# Mutating an antibody Fv against an anti-sigma factor antagonist

The starting design is an antibody Fv whose VH and VL domains both rest against a largely helical face of the target, an anti-sigma factor antagonist from Amycolatopsis.

Target sequence: MSPLDISVTASDTDTVVTVSGEIDLAVSDSLRRSLEEELRFTPAALIADLSKVTFCDSSGFTAFVQIRAKAEEAGVPFILVTQERALLRPMSLLGLDAVFNVHPTLDSARDSLTH

Starting design: VH: QVQLQESGAELVRPGASVKLSCKASGYDIFLYGFNWVKQRPGQGLEWIGNIKSKYNNLNYNQKFKDKATLTVDKSSNTAYIQLSSPTSEDSAVYYCTRIALGQYYWGQGTTLTVSA VL: DIQLTQSPALMSASPGEKVTMTCSASSSVSMFYWYQQKPRSSPKPWIYLASNLASGVPARFSGSGSGTSYSLTISSMEAEDAATYYCQQIGWDTSTFGGGTKLELK

Modelled complex:
Amino acid sequence: MSPLDISVTASDTDTVVTVSGEIDLAVSDSLRRSLEEELRFTPAALIADLSKVTFCDSSGFTAFVQIRAKAEEAGVPFILVTQERALLRPMSLLGLDAVFNVHPTLDSARDSLTH
Amino acid sequence: QVQLQESGAELVRPGASVKLSCKASGYDIFLYGFNWVKQRPGQGLEWIGNIKSKYNNLNYNQKFKDKATLTVDKSSNTAYIQLSSPTSEDSAVYYCTRIALGQYYWGQGTTLTVSA
Amino acid sequence: DIQLTQSPALMSASPGEKVTMTCSASSSVSMFYWYQQKPRSSPKPWIYLASNLASGVPARFSGSGSGTSYSLTISSMEAEDAATYYCQQIGWDTSTFGGGTKLELK
């Protein structure tokens, strides 16, 4: 079982928060705080790269819903990057796929910001 | 606001197929999924299944897969559940539900009575 | 299918008492909900995504847990809290409900 790893890469066009491992109650508050901290810098866009995340429970989805609300208030586009069925299926079941901006790759996410 | 309006109470004879409806307002049923839940008198809640039209996702509780058929009519924004060959075991309140932003919304329930 | 076992099936509490009820899953679950139901009424969403209070739910309620073990707590029982509480998990292919905990006013 890999521990949750969070890393941040900021650029002029976006800030990417890269997450790997499993998102559960033990780590969701840390993830939310990391995303909130990056959002306070009012980046041009905030991208959560979840391509190496293999599981997300209620606490993780709560964190993303909270960050989406804060990003909207700040006028900052918030994008999730994932192709994992383990995330996409629960998002669909929770009705989140209709409100989140989800892209299969980081390149796709970045392309959406330039158009 | 999202509202789910279910059809009125039904009384049917055993074996007479029945179709219950759930009309959605305030959102496009094609983009979101519907769930159906059964509750027999004095008993707990049972999930029957869900249907999400945009991706043709249809999942059933295995207990109900030969009993219930879930469909959606996009033009009327209405979800349906059809119960085949009803018996007294199918007498219950049937709820439609949907979820948005991690929260469920419930219809008022439809009481189905299958006569003896 | 993941089975949910609620404990206790029946309990009572006096006004002011702390109430804790549990819901155990047969395997780890990712999405978890609580509902309150009173006689002749539809279930009301009570706690969503394990720990978030639904609109209108008094602050004396809380939800906690992860994995296979979840609980609902009332910090100080009030008469209006007498009801049946159901847990629900939403899994990969299916969803299940627990059998319910009936909470009565002592």

Numbering is sequential along each chain, and residues without a VH or VL prefix belong to the target. All structures and binding effects described here are inferred by computation, not observed.

VL M31, Y33 and L49 gather with VH I99 around L94, while VL I90 meets L93 and VL W92 lies along R85, A86 and R89. VL S30 and F32 hydrogen-bond to S58 through their backbones. VH K52 forms a salt bridge with D97, and VH Y32 and L101 reach A98 and V99.

Each variant is compared with the template, the best design up to that point.

## VL S30D

What happens when this CDR-L1 serine becomes aspartate?

VL S30D is predicted to be severely damaging. The serine's backbone hydrogen-bonds to S58, whereas the variant cannot be placed reliably on the target. A negative charge near D57 may be repelled.

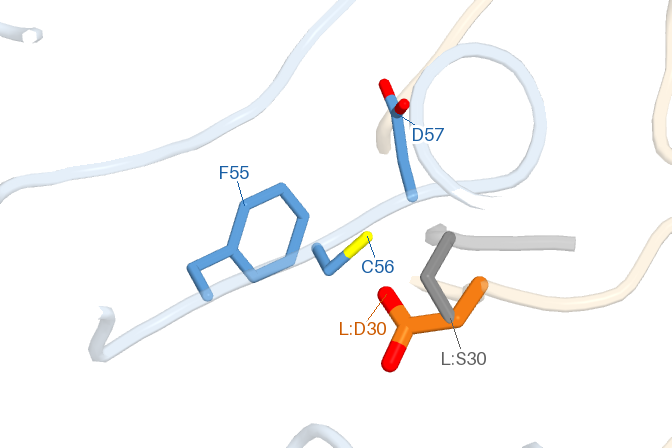
VL S30D near F55, C56 and D57, with the old side chain gray, the new one orange and target residues blue. Each close-up shows one of several predicted models, with close polar atoms joined by dashes; the discussion ignores those that don't recur across predictions.

## VL F32Y

How does an added hydroxyl on this CDR-L1 ring fare?

VL F32Y is predicted to be highly damaging, and no dependable binding mode emerges. The phenylalanine bonds to S58 through its backbone, which tyrosine shares, so the contacts do not explain the loss.

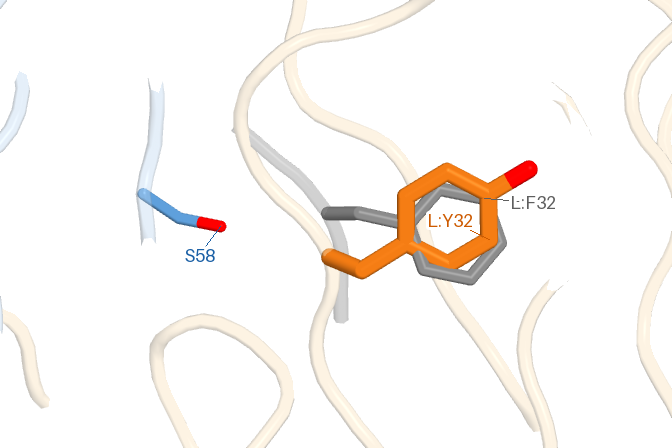
VL F32Y beside S58.

## VL M31D

What does aspartate do in place of this CDR-L1 methionine?

The prediction for VL M31D is strongly damaging. Methionine nestles against P90 and L94, while the variant's placement is uncertain. A short, charged side chain probably suits this nonpolar patch poorly.

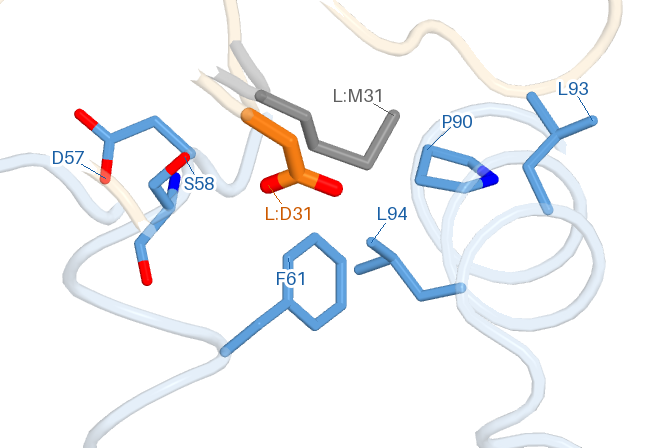
VL M31D, overlaid on the template's pose, among S58, F61, P90, L93 and L94.

## VL L49F

How does the Fv respond to an aromatic ring at this CDR-L2 position?

VL L49F is predicted to be damaging. Leucine fits against S58 and L94, but with phenylalanine the model finds no convincing arrangement. The site may require leucine's particular shape.

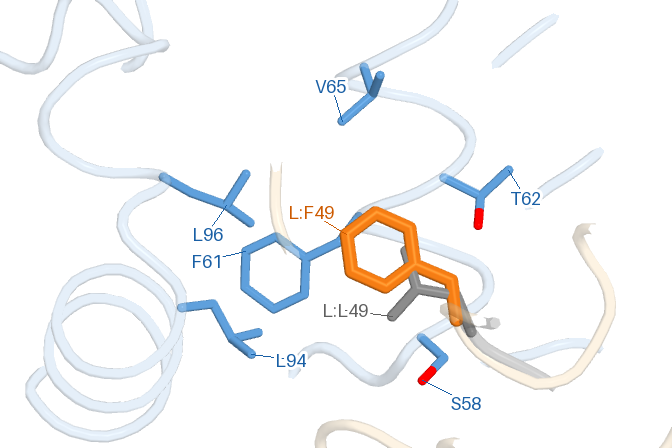
VL L49F near S58, F61, T62 and L94.

## VL D93R

What follows from reversing this charge in CDR-L3?

VL D93R is predicted to be very damaging. The aspartate only grazes R89, yet replacing it leaves the complex poorly defined. Arginine would bring positive charge toward R85 and R89, where an acid is plausibly a better match.

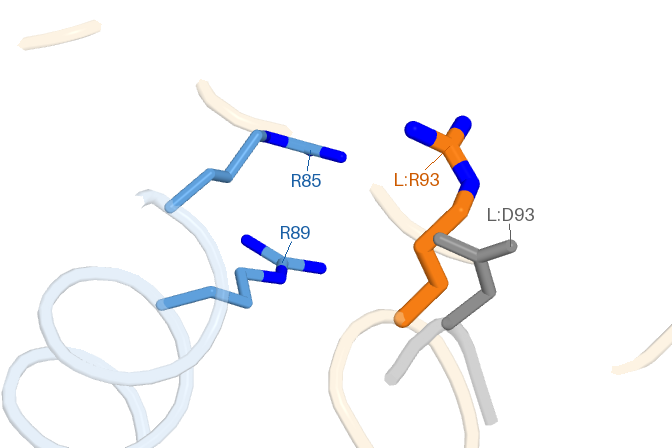
VL D93R, overlaid on the template's pose, near R85 and R89.

## VL D93H

And what about histidine at the same position?

VL D93H is also predicted to be severely damaging. The light touch on R89 gives way to an unreliable pose. Histidine is mostly neutral, so losing the negative charge may be harmful in itself.

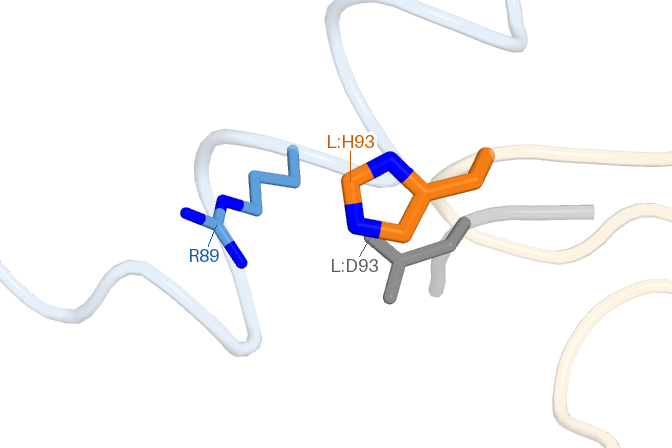
VL D93H beside R89.

## VH G33F

What happens when this CDR-H1 glycine gains a large side chain?

VH G33F is predicted to be strongly advantageous. Glycine makes no consistent contact, whereas the ring settles against S92 and L93, probably covering nonpolar surface that was left open. Although VL Y33 loses its packing with L94, this variant becomes the template.

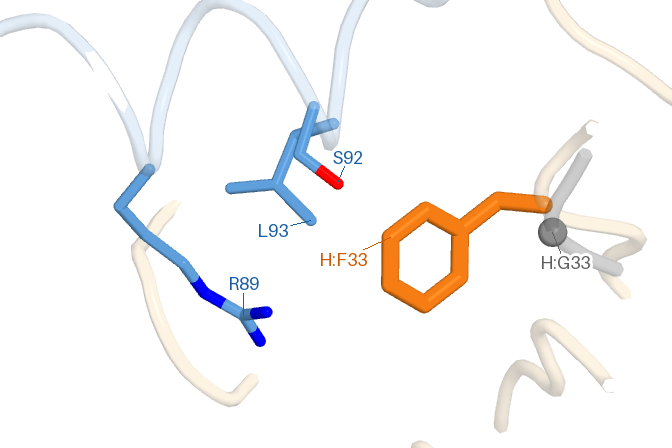
VH G33F near R89, S92 and L93.

## VL L49I

How does leucine's isomer fare in CDR-L2?

VL L49I is predicted to be highly damaging. Isoleucine keeps the contact with S58 but loses L94, though VH I99 gains L93. Considered alongside phenylalanine, this suggests that shape matters here beyond hydrophobicity.

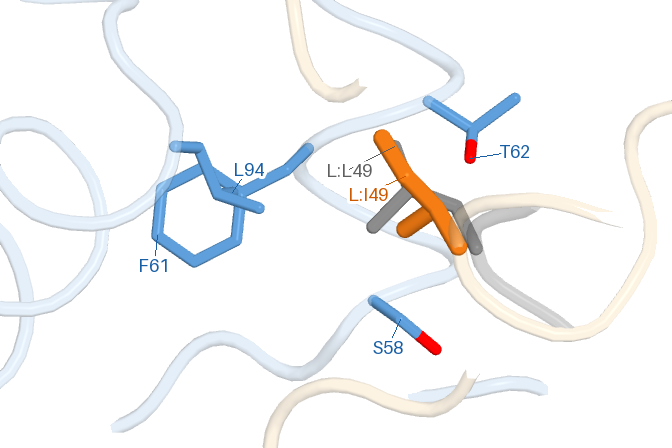
VL L49I near S58, F61, T62 and L94.

## VH L101Y

What is the effect of tyrosine in place of this CDR-H3 leucine?

VH L101Y is predicted to be severely damaging. The backbone hydrogen bond to L94 survives, but the side chain trades V99 for V65 and L96, and VL Y33 regains L94. These new contacts apparently cannot replace leucine's fit against V99.

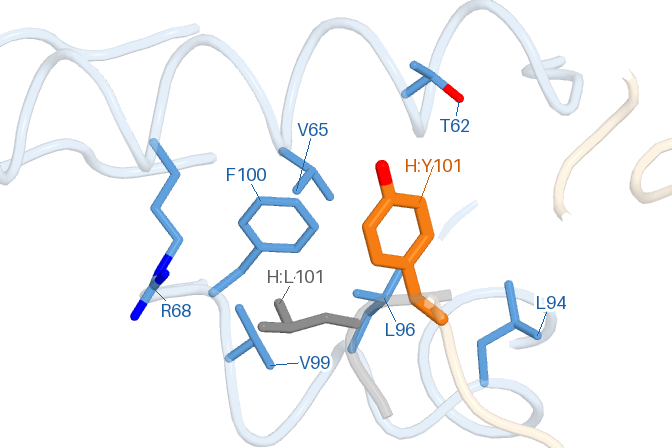
VH L101Y among V65, R68, L94, L96 and V99.

## VH G102V

What does valine do at the neighboring CDR-H3 glycine?

VH G102V is predicted to be tolerated, with essentially no net change. Valine keeps the backbone bond to L94 and adds packing against V65, L94 and L96. VL Y33, L49 and W92 pick up L94, F61 and P90, respectively. However, VH K52 loses its bond to the S92 backbone and VH L101 loses V99, so gains and losses may cancel. The template keeps glycine.

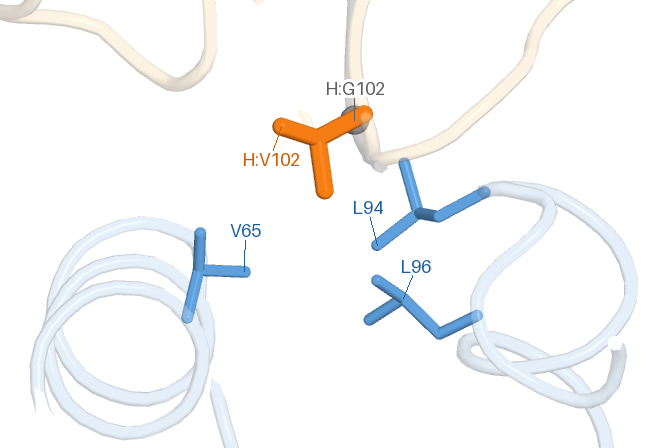
VH G102V near V65, L94 and L96.

## VL W92Y

How does a smaller aromatic residue fare in CDR-L3?

VL W92Y is predicted to be advantageous. Tyrosine preserves tryptophan's packing with R85, A86 and R89 and its backbone bond to R89, and it also reaches P90. VL D93 gains a salt bridge with R85, while VL S30 exchanges contact with D57 for a hydrogen bond to the C56 backbone. The smaller ring may let both loops seat better. The mutation joins VH G33F in the template.

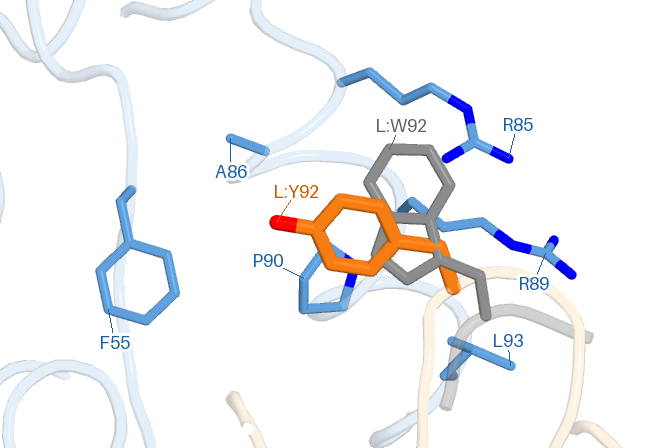
VL W92Y near R85, A86, R89 and P90.

## VH L101D

What happens with an acid at this CDR-H3 position?

VH L101D is predicted to be damaging. Aspartate retains the backbone bond to L94 but, like tyrosine, gives up V99. Both results point to the value of leucine's nonpolar contact there.

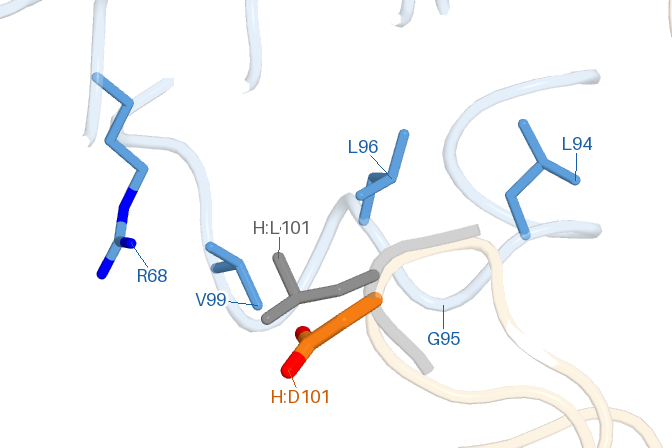
VH L101D near R68, L94, L96 and V99.

## VL S30V

What does a small nonpolar residue do at this CDR-L1 position?

VL S30V is predicted to be advantageous. Valine keeps the backbone-to-backbone bond with S58 but drops serine's other hydrogen bonding to S58 and C56. VL M31 gains L93, and VL Y92 loses R85. Given the aspartate result, the site seems to prefer an uncharged residue, perhaps helped by better packing next door. The template takes on this mutation.

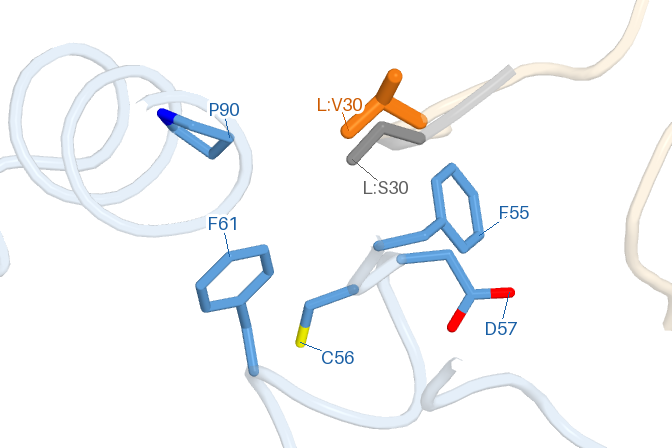
VL S30V near F55, C56, D57, F61 and P90.

## VL Y92S

What follows when serine replaces this CDR-L3 tyrosine?

The prediction for VL Y92S is strongly damaging. The backbone bond to R89 remains, but packing with A86, R89 and P90 disappears. Tryptophan and tyrosine both cover this helix, which serine is probably too small to do.

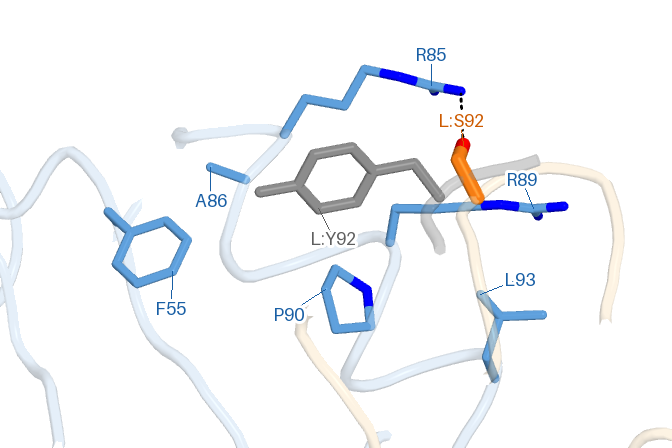
VL Y92S near A86, R89 and P90.

## VL D93E

How does a longer acid compare in CDR-L3?

VL D93E is predicted to be tolerated, performing about like the template, which keeps aspartate. Either acid forms the salt bridge with R85. Together with the arginine and histidine variants, this suggests that charge matters more than length.

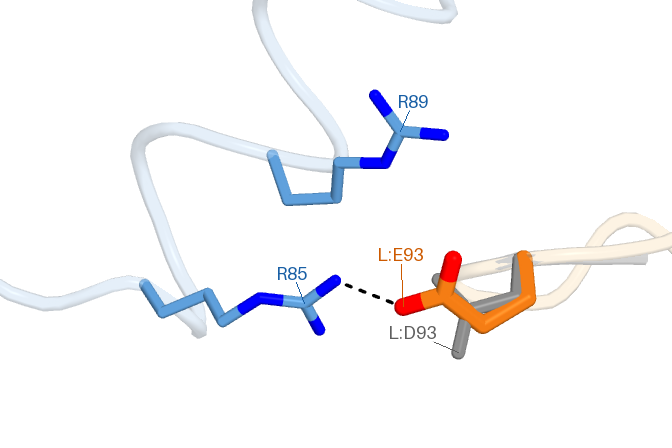
VL D93E near R85 and R89.

## VL Y33H

What is the effect of histidine in place of this CDR-L1 tyrosine?

VL Y33H is predicted to be very damaging. Both rings only brush L94, but with histidine VH L101 loses its backbone bond to L94 and VL L49 loses its packing there. Tyrosine may act as a support for the surrounding loops.

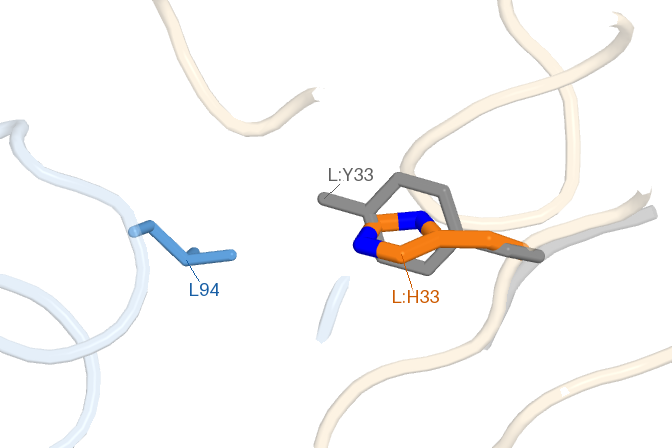
VL Y33H beside L94.

## The resulting design

The best design combines VH G33F with VL S30V/W92Y. Its interface is modelled with confidence, and the combination is predicted to be strongly advantageous over the start.

Final design: VH: QVQLQESGAELVRPGASVKLSCKASGYDIFLYFFNWVKQRPGQGLEWIGNIKSKYNNLNYNQKFKDKATLTVDKSSNTAYIQLSSPTSEDSAVYYCTRIALGQYYWGQGTTLTVSA VL: DIQLTQSPALMSASPGEKVTMTCSASSSVVMFYWYQQKPRSSPKPWIYLASNLASGVPARFSGSGSGTSYSLTISSMEAEDAATYYCQQIGYDTSTFGGGTKLELK

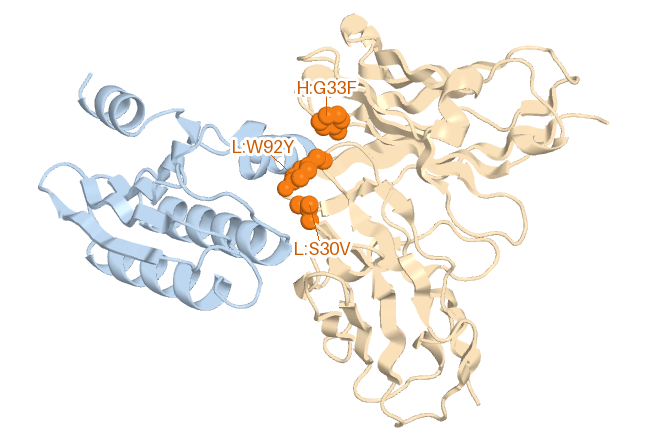
The final complex, with the target pale blue, the Fv pale orange and side chains that differ from the start as orange spheres.

## What this target wants from a binder

The predictions favor well-fitted nonpolar cover over P90, L93, L94 and V99. That means phenylalanine at VH 33, methionine at VL 31, and leucine at both VL 49 and VH 101, with VH I99 against L94 and VL Y33 in apparent support.

They also favor backbone hydrogen bonds from VL 30 and 32 to S58 and from VH 101 and 102 to L94. Valine is preferred at VL 30 and phenylalanine at VL 32, while VH 102 accepts glycine or valine. The arginine-bearing helix is best met by an aromatic residue at VL 92, preferably tyrosine, and either acid at VL 93. VH K52 pairs with D97 in both the starting and final models, though it is never varied.

The predictions argue against aspartate at VL 30, VL 31 or VH 101, removing the acid at VL 93, and shrinking VL 92 to serine. Even modest swaps at VL 32, 33 and 49 are expected to weaken binding, as is tyrosine at VH 101 despite its new contacts.